Target, a DUF6894 domain-containing protein from Mesorhizobium: MARFFFDLTDDGEVFPDPEGTEIASREAAEDEAARALLEMAKDRMPDGTFREVAIHVRDHTSKLLFTVKVTVDLVREPPDR

Starting antibody Fv, with heavy and light chains each numbered sequentially: VH: QVQLQESGPGLVKPSETLSLTCTVSGFSMSEAVIHWVRQAPGKGLEWLGVISAEGISDYNTPFTSRLTISVDTSKNQFSLKLSSVTAADTAVYYCARLGERVLDHWGQGTLVTVSS VL: EIVLTQSPDFQSVTPKEKVTITCRASQSVLISLHWYQQKPDQSPKLLIKHATTLQSGIPSRFSGSGSGTDFTLTINSLEAEDAATYYCQQDWDQPDTFGQGTKLEIK

Predicted complex (target, then binder):
């Protein structure tokens, strides 16, 4: 068991995780971050043609371990491209 | 009351090993995370590394071959050893606590001079 | 590693003036940017944490702003006791790094 901190960013706005969560392993933390990211991303639409939502996972020393992210790009295709 | 106190020999000969101790109190050792930072006279701050109470550590790249940071939780002590020192290692050495995800408390620092 | 560049390196200031110190990061550190004050022969003292949050016990004339790569420390109505060197520090990605420092002196 180790404590991991899941900081959320949404197009540059930061939502820190002040408490963290006890999780069995780094691999389990990776799975939890990916699952949580997808849950949050489905409710967040781009304001324009681009949106990026990410979770930045740190250990209790505040070392950045990994990041999971979803990028949504609205690409408009012209008729005669 | 959170307190950190660095201690060490003050003078170290070139090529020898610099050894410092940081004694801590006023917070839980089971959650303790200590950073080491140094400052050469008249210069800025340089991050050396970090260690947790469980012994999880990381070092700044230039120091990976010479630096060892360790912990003895039974004594509330964190230690720093820097081998093969030169005059460039003359500095005030600080230990600092990571609290609320920032270095919120620092020791008073201890000057180590590397001189023949 | 992430380089922090402060401006100015030195500033001579008059009491009661507003002072602005900037810190530019070589890449985004989001809000993982902190400000310290260091007086001669003293250890650094935390002023502002997480870009904008005032540390407990620090006078309200100190404030921080910014995110990403551009950060500012502001001292509203400077006091004589604020003569010191100021450092920004990032801990977004290790190794932690510090700006080169900004020295404020009182005229």
């Amino acid at each position: 068991m180790a404590r991991f901190f899941f900081d959320l960013t949404d197009d540059g706005e930061v939502f820190p995780d002040p408490e963290g969560t006890e999780i069995a392993s780094r691999e389990a933390a990776e799975d939890e971050a990916a699952r949580a990211l997808l849950e949050m991303a489905k409710d967040r639409m781009p304001d324009g043609t681009f949106r990026e939502v990410a979770i930045h996972v740190r250990d209790h020393t505040s070392k950045l371990l990994f990041t999971v992210k979803v990028t949504v790009d609205l690409v408009r295709e012209p008729p005669d491209r | 009351q959170v307190q950190l106190q660095e201690s060490g020999p003050g003078l170290v000969k070139p090529s020898e090993t610099l050894s410092l101790t940081c004694t801590v109190s006023g917070f839980s050792m089971s959650e303790a995370v200590i950073h080491w930072v140094r400052q050469a006279p008249g210069k800025g701050l340089e991050w050396l590394g970090v260690i947790s109470a469980e012994g999880i550590s990381d070092y700044n790249t230039p120091f990976t071959s010479r630096l060892t940071i360790s912990v003895d939780t039974s004594k509330n002590q964190f230690s720093l050893k820097l081998s093969s020192v030169t005059a460039a290692d003359t500095a005030v050495y600080y230990c600092a606590r990571l609290g609320e995800r920032v270095l919120d408390h620092w020791g008073q620092g201890t000057l180590v001079t590397v001189s023949s | 590693e992430i380089v922090l560049t402060q401006s100015p390196d030195f500033q001579s200031v008059t009491p009661k003036e507003k002072v602005t110190i900037t810190c530019r990061a070589s890449q985004s550190v989001l809000i993982s940017l902190h400000w310290y004050q260091q007086k001669p022969d003293q250890s650094p003292k935390l002023l502002i944490k997480h870009a904008t949050t005032l540390q407990s016990g620090i006078p309200s004339r100190f404030s921080g702003s910014g995110s990403g790569t551009d950060f500012t420390l502001t001292i509203n109505s400077l006091e004589a006791e604020d003569a010191a060197t100021y450092y920004c520090q990032q801990d977004w990605d290790q190794p932690d790094t510090f700006g080169q420092g900004t020295k404020l002196e009182i005229k």

The effect of each mutation, like every structure described, is inferred from a computed model of the complex rather than measured.

## Candidate 1: heavy V33M and D58W

Heavy V33M in CDR-H1 and heavy D58W in CDR-H2 are together predicted to be very damaging. In the starting design, which is the first template, heavy V33 rests against target H60 and T61, and heavy D58 forms a salt bridge with target K63. The candidate cannot be placed reliably on the target. Added bulk and the loss of a negative charge are both plausible causes, but the two mutations cannot be judged separately.

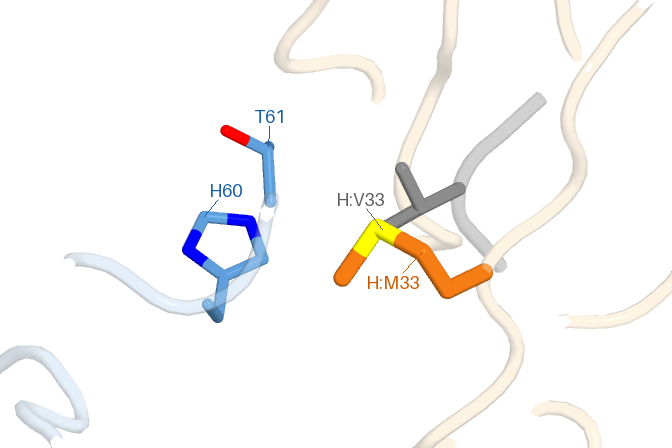
Heavy V33M, with the old side chain in gray, the new one in orange and target H60 and T61 in blue. These views use one predicted model apiece and draw its polar contacts as dashes; the text counts only contacts that most of the models share.

## Candidate 2: light W92L

Light W92L, in CDR-L3, is expected to give a weaker binder than the template. The tryptophan lies against target H56, R58 and L64, while its backbone hydrogen-bonds to R58. Leucine keeps the backbone bond but loses the packing, probably because it cannot cover the same surface as a broad, flat ring. New contacts from light L30, I31 and Q94 to target T9, P16 and the T61 backbone, respectively, do not compensate.

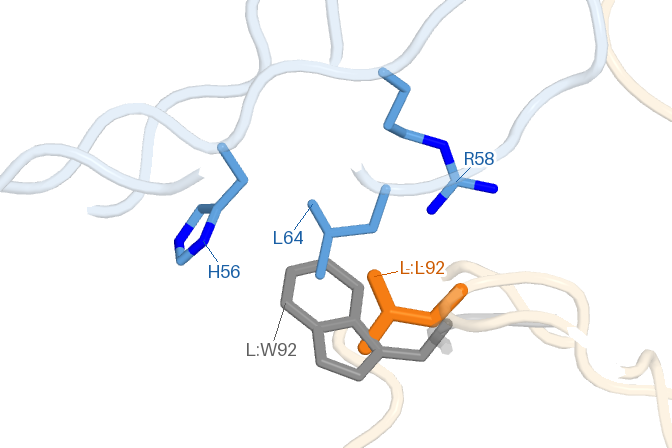
Light W92L beside target H56, R58 and L64.

## Candidate 3: light W92R

Light W92R underperforms the template in silico. It removes the ring that covers target H56, R58 and L64, and no dependable model shows what the arginine does instead. A positive charge may be unwelcome beside target R58, although the leucine result suggests that losing the ring is costly in itself.

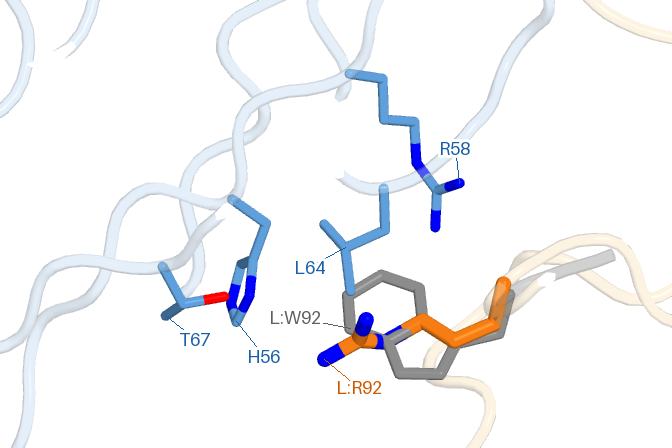
Light W92R with target H56, R58, L64 and T67.

## Candidate 4: heavy R101Q

In CDR-H3, heavy R101Q is expected to hurt. The arginine makes a salt bridge with target D7 and a hydrogen bond to the backbone of target D17, despite lying near the like charge of target R58. The candidate's placement is uncertain, but neutral glutamine cannot form that salt bridge, which presumably matters more than any relief from repulsion.

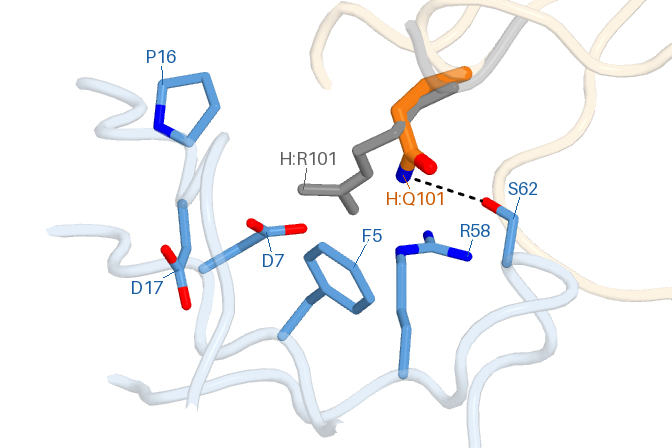
Heavy R101Q among target residues including D7, D17 and R58.

## Candidate 5: heavy H35Y

Heavy H35Y, in CDR-H1, is predicted to be tolerated, with no clear gain. The histidine only grazes target T61, and the tyrosine is similarly marginal against target T61 and S62. Neither ring appears to contribute much to the interface, and the template keeps its histidine.

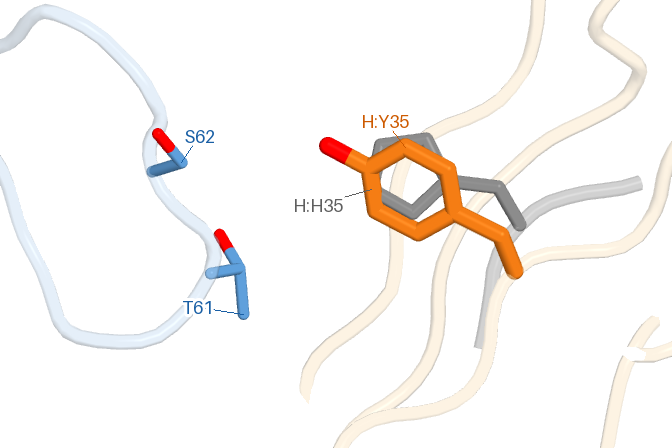
Heavy H35Y near target T61 and S62.

## Candidate 6: heavy I56L

The candidate with heavy I56L in CDR-H2 outperforms the template in silico. Isoleucine merely brushes target H60, whereas leucine settles against D59 and T61 in the same target loop. Heavy D58 also gains packing against target K63, while heavy L98 loses its contact with target T61. Moving the side chain's branch point away from the backbone may let it fit the loop more closely. This candidate becomes the template.

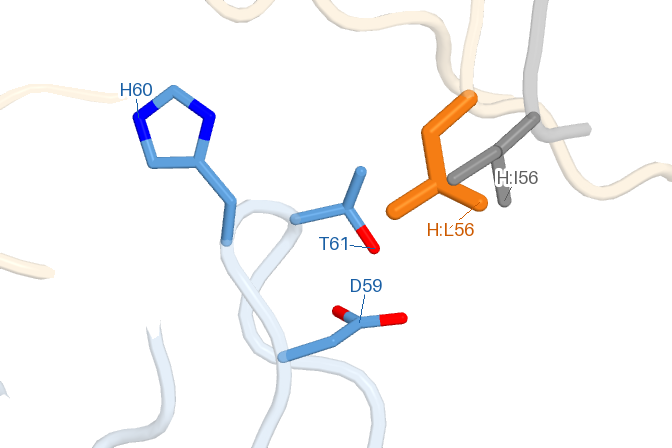
Heavy I56L with target D59, H60 and T61.

## Candidate 7: heavy E54D

Heavy E54D, also in CDR-H2, is predicted to be advantageous. The glutamate hydrogen-bonds to target H60 in the starting design but hardly contacts it in the current template. Aspartate makes that hydrogen bond. Since the charge is unchanged, the likely benefit is a shorter, less flexible side chain that holds its carboxylate in a better position. The mutation joins heavy I56L in the template.

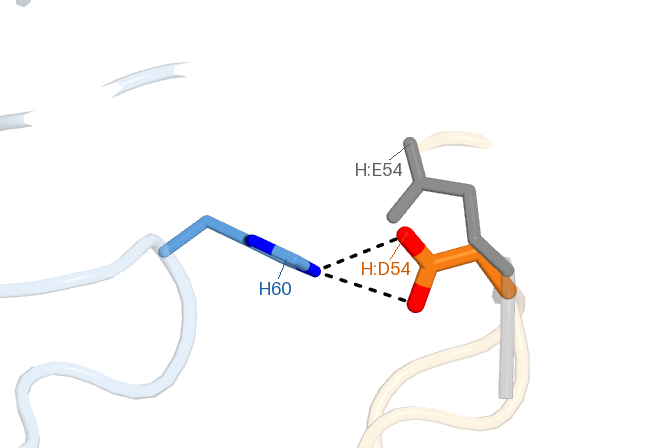
Heavy E54D next to target H60.

## Candidate 8: heavy R101V

With heavy R101V, the Fv is expected to be a much weaker binder. The salt bridge to target D7 and the hydrogen bond to the target D17 backbone disappear, and valine finds no consistent contact of its own. A short, nonpolar side chain seems to lack both the reach and the chemistry for this site. A new hydrogen bond from light Q94 to the target T61 backbone does not offset the loss.

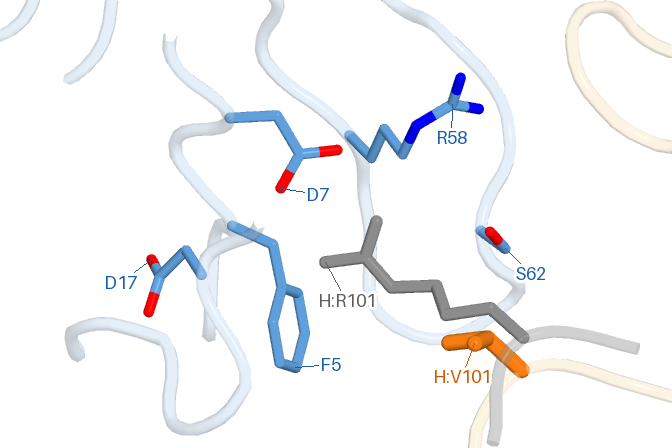
Heavy R101V with target F5, D7, D17, R58 and S62.

## Candidate 9: heavy S52T

Heavy S52T, in CDR-H2, is predicted to be very harmful. The template's serine hydrogen-bonds to target H60. Threonine keeps this bond and adds packing against target H60 and T61. Elsewhere, heavy V33 loses its contact with target T61, and light Q94 gains a hydrogen bond to that residue's backbone. The extra methyl group may crowd a tight spot, but the contacts do not readily explain so large a drop.

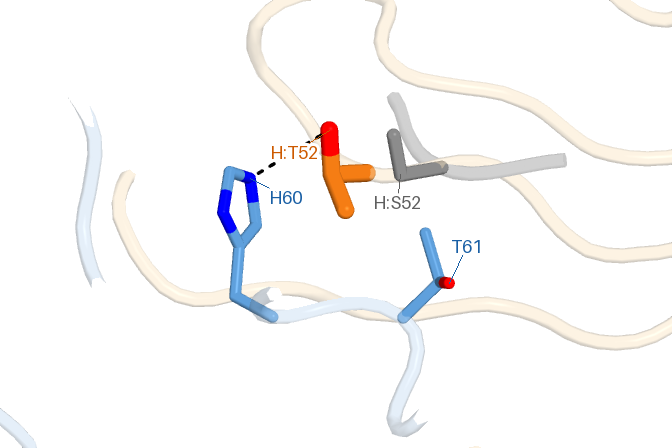
Heavy S52T beside target H60 and T61.

## Candidate 10: heavy D54T

Heavy D54T is predicted to be harmless, leaving the candidate about level with the template. Threonine takes over the aspartate's hydrogen bond to target H60, and heavy S52 gains packing against the same histidine. This suggests that the position needs a short hydrogen-bonding side chain more than a negative charge. Aspartate stays in the template.

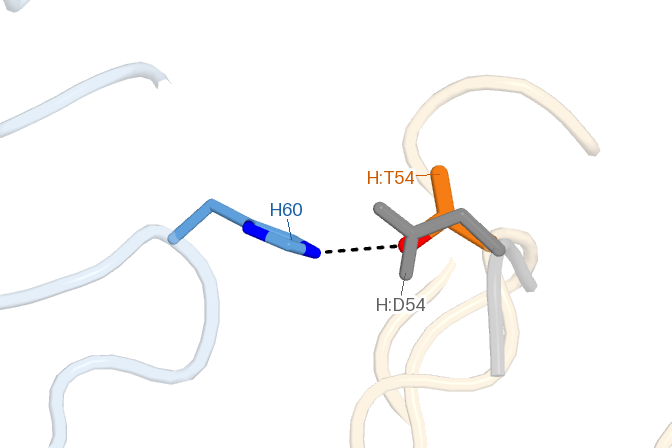
Heavy D54T next to target H60.

## Candidate 11: light I31V and W92Y

Combining light I31V in CDR-L1 with light W92Y is expected to hurt. Valine preserves the isoleucine's contact with target V14. Tyrosine retains the backbone hydrogen bond to target R58 and the packing against L64, but no longer covers H56 or R58. Light L30 picks up target H56, while heavy L56 loses target D59. The smaller ring is the likelier cause, given the other mutations of light W92, though neither change is tested alone.

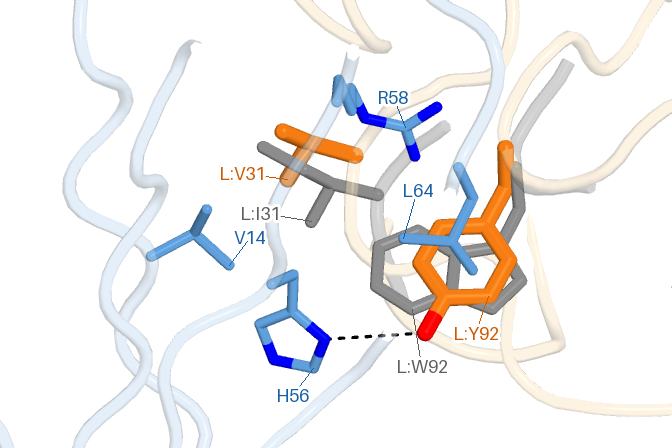
Light W92Y and I31V with target V14, H56, R58 and L64.

## Candidate 12: heavy V33S

Heavy V33S underperforms in silico. Both valine and serine sit against target T61, and the candidate even adds contacts to that residue from heavy L98 and light Q94. The contacts therefore do not explain the result. One possibility is that valine's nonpolar bulk shields the threonine better than a small hydroxyl-bearing side chain can.

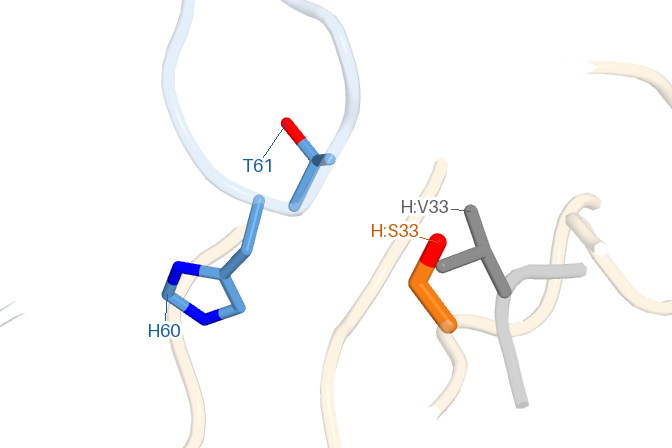
Heavy V33S near target H60 and T61.

## Candidate 13: light D91N

Light D91N, in CDR-L3, is expected to make little difference. Aspartate and asparagine each make only glancing contact with target R58, so removing the charge breaks no salt bridge to the target. Light D93 gains packing against target L64 without evident benefit, and the template is unchanged.

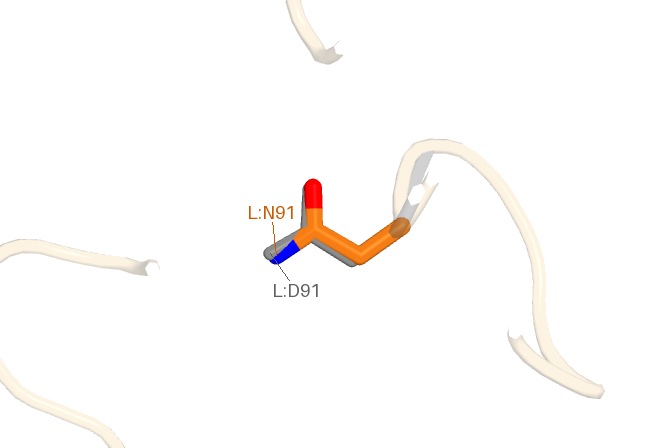
Light D91N, with no target residue near enough to be drawn.

## Candidate 14: heavy R101S and light W92Y

Pairing heavy R101S with light W92Y is predicted to be severely damaging. Serine gives up the arginine's bonds to target D7 and D17 and makes no lasting contact in their place. Tyrosine holds only target L64, losing the packing against H56 and R58 as well as the backbone hydrogen bond. Light L30 reaches target H56 and light Q94 bonds to the target T61 backbone, but neither rescues the candidate. Both mutations probably contribute, in unknown shares.

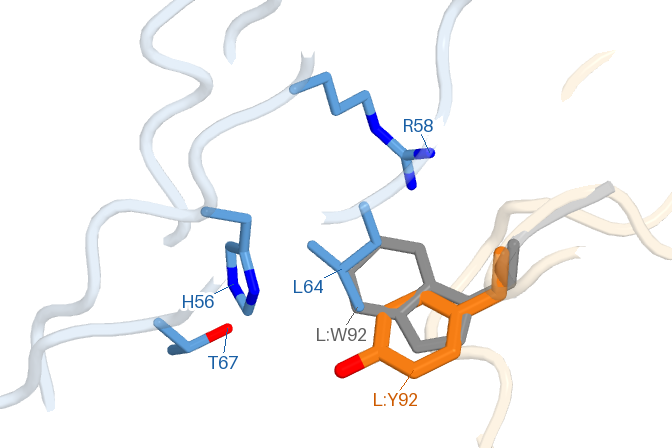
Light W92Y with target H56, R58, L64 and T67.

## Candidate 15: heavy L56Y and D58Y

The candidate carrying heavy L56Y and D58Y underperforms the template by a wide margin in silico. In the template, heavy L56 lies along target D59, H60 and T61, and heavy D58 both touches target K63 and pairs with its charge. After mutation, heavy Y56 contacts target K63 instead, and heavy Y58 has no stable partner. Heavy L98 and R101 gain contacts with target T61 and F5, respectively. The lost loop packing and the lost salt bridge could each account for the decline.

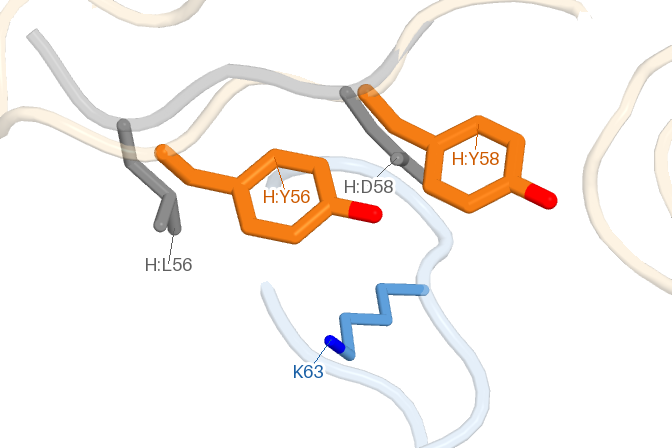
Heavy L56Y and D58Y near target K63, with the template superimposed on the candidate's pose.

## Candidate 16: heavy R101Q

Heavy R101Q, now made on the template containing heavy I56L and E54D, is predicted to be harmful. Glutamine only skims target P16 and D17, replacing neither the salt bridge to D7 nor the hydrogen bond to the D17 backbone. The penalty is smaller than with valine, perhaps because glutamine is longer and polar, but arginine remains preferred in both backgrounds.

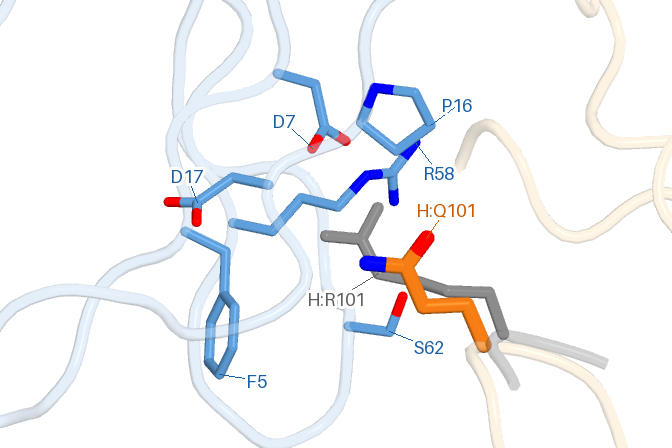
Heavy R101Q among target residues including D7, P16, D17 and R58.

## Candidate 17: heavy S52Y and light Q94T

Heavy S52Y together with light Q94T in CDR-L3 is expected to give a far weaker binder. In the template, the serine hydrogen-bonds to target H60 and the glutamine leans on target K63. No reliable arrangement emerges for the candidate, so its contacts are unknown. Crowding by tyrosine would fit the result for heavy S52T, but shortening light Q94 may also matter.

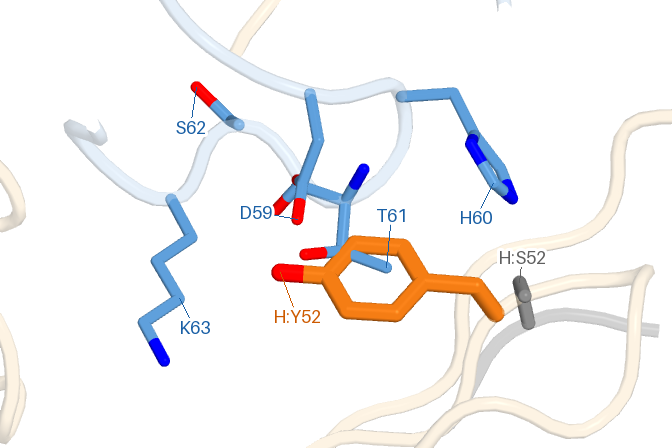
Heavy S52Y with target D59 through K63, the candidate being superimposed on the template's pose.

## Candidate 18: heavy V50T and light Q94R

Heavy V50T in CDR-H2 and light Q94R are together expected to help. Heavy V50 is only just in contact with target T61, and its replacement has no persistent target contact. Light R94 keeps the glutamine's packing against target K63 and adds hydrogen bonds to the backbone and side chain of target T61. The arginine's reach and hydrogen-bond donors offer a plausible explanation, but no candidate separates the two mutations. Both are carried forward.

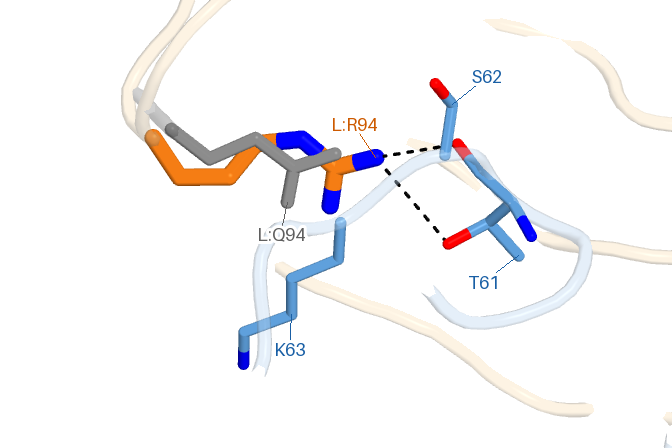
Light Q94R with target T61, S62 and K63.

## The resulting design

Candidate 18 is the best overall. It carries heavy V50T, E54D and I56L with light Q94R, has a confidently modelled interface, and is expected to be a much stronger binder than the starting design.

Final sequence: VH: QVQLQESGPGLVKPSETLSLTCTVSGFSMSEAVIHWVRQAPGKGLEWLGTISADGLSDYNTPFTSRLTISVDTSKNQFSLKLSSVTAADTAVYYCARLGERVLDHWGQGTLVTVSS VL: EIVLTQSPDFQSVTPKEKVTITCRASQSVLISLHWYQQKPDQSPKLLIKHATTLQSGIPSRFSGSGSGTDFTLTINSLEAEDAATYYCQQDWDRPDTFGQGTKLEIK

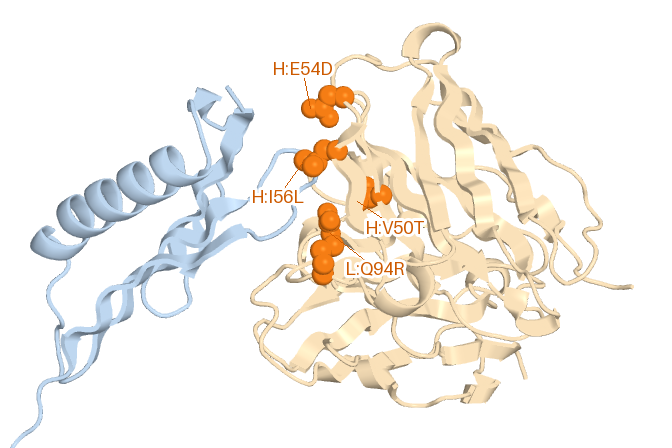
The whole final complex, with the target in pale blue, the binder in pale orange and the side chains that differ from the start as orange spheres.

## What this target wants from a binder

The predictions favor a close fit around the target loop from D59 to L64. At target H60, they prefer short hydrogen-bonding side chains: serine at heavy 52, and aspartate or threonine at heavy 54. Around target T61, they favor moderately sized nonpolar residues, with valine at heavy 33 and leucine at heavy 56. Aspartate at heavy 58 complements target K63, although it is only ever replaced alongside another mutation. Arginine at light 94, favored in combination with threonine at heavy 50, adds hydrogen bonds to target T61.

On the neighboring strands, the predictions favor two large side chains. Arginine at heavy 101 supplies the length and charge to pair with target D7 while also reaching the backbone of loop residue D17. Tryptophan at light 92 spans target H56, R58 and L64. Light L30 and I31 add nonpolar contact with target V14, whereas heavy 35 and light 91 are peripheral and tolerate the mutations tried.

The modelled results argue against shorter, neutral residues at heavy 101, against replacing light W92, and against serine at heavy 33. They also disfavor enlarging heavy S52, even by a methyl group. Every candidate that puts an aromatic ring at heavy 52, 56 or 58 is predicted to be much weaker, though each of those carries two mutations.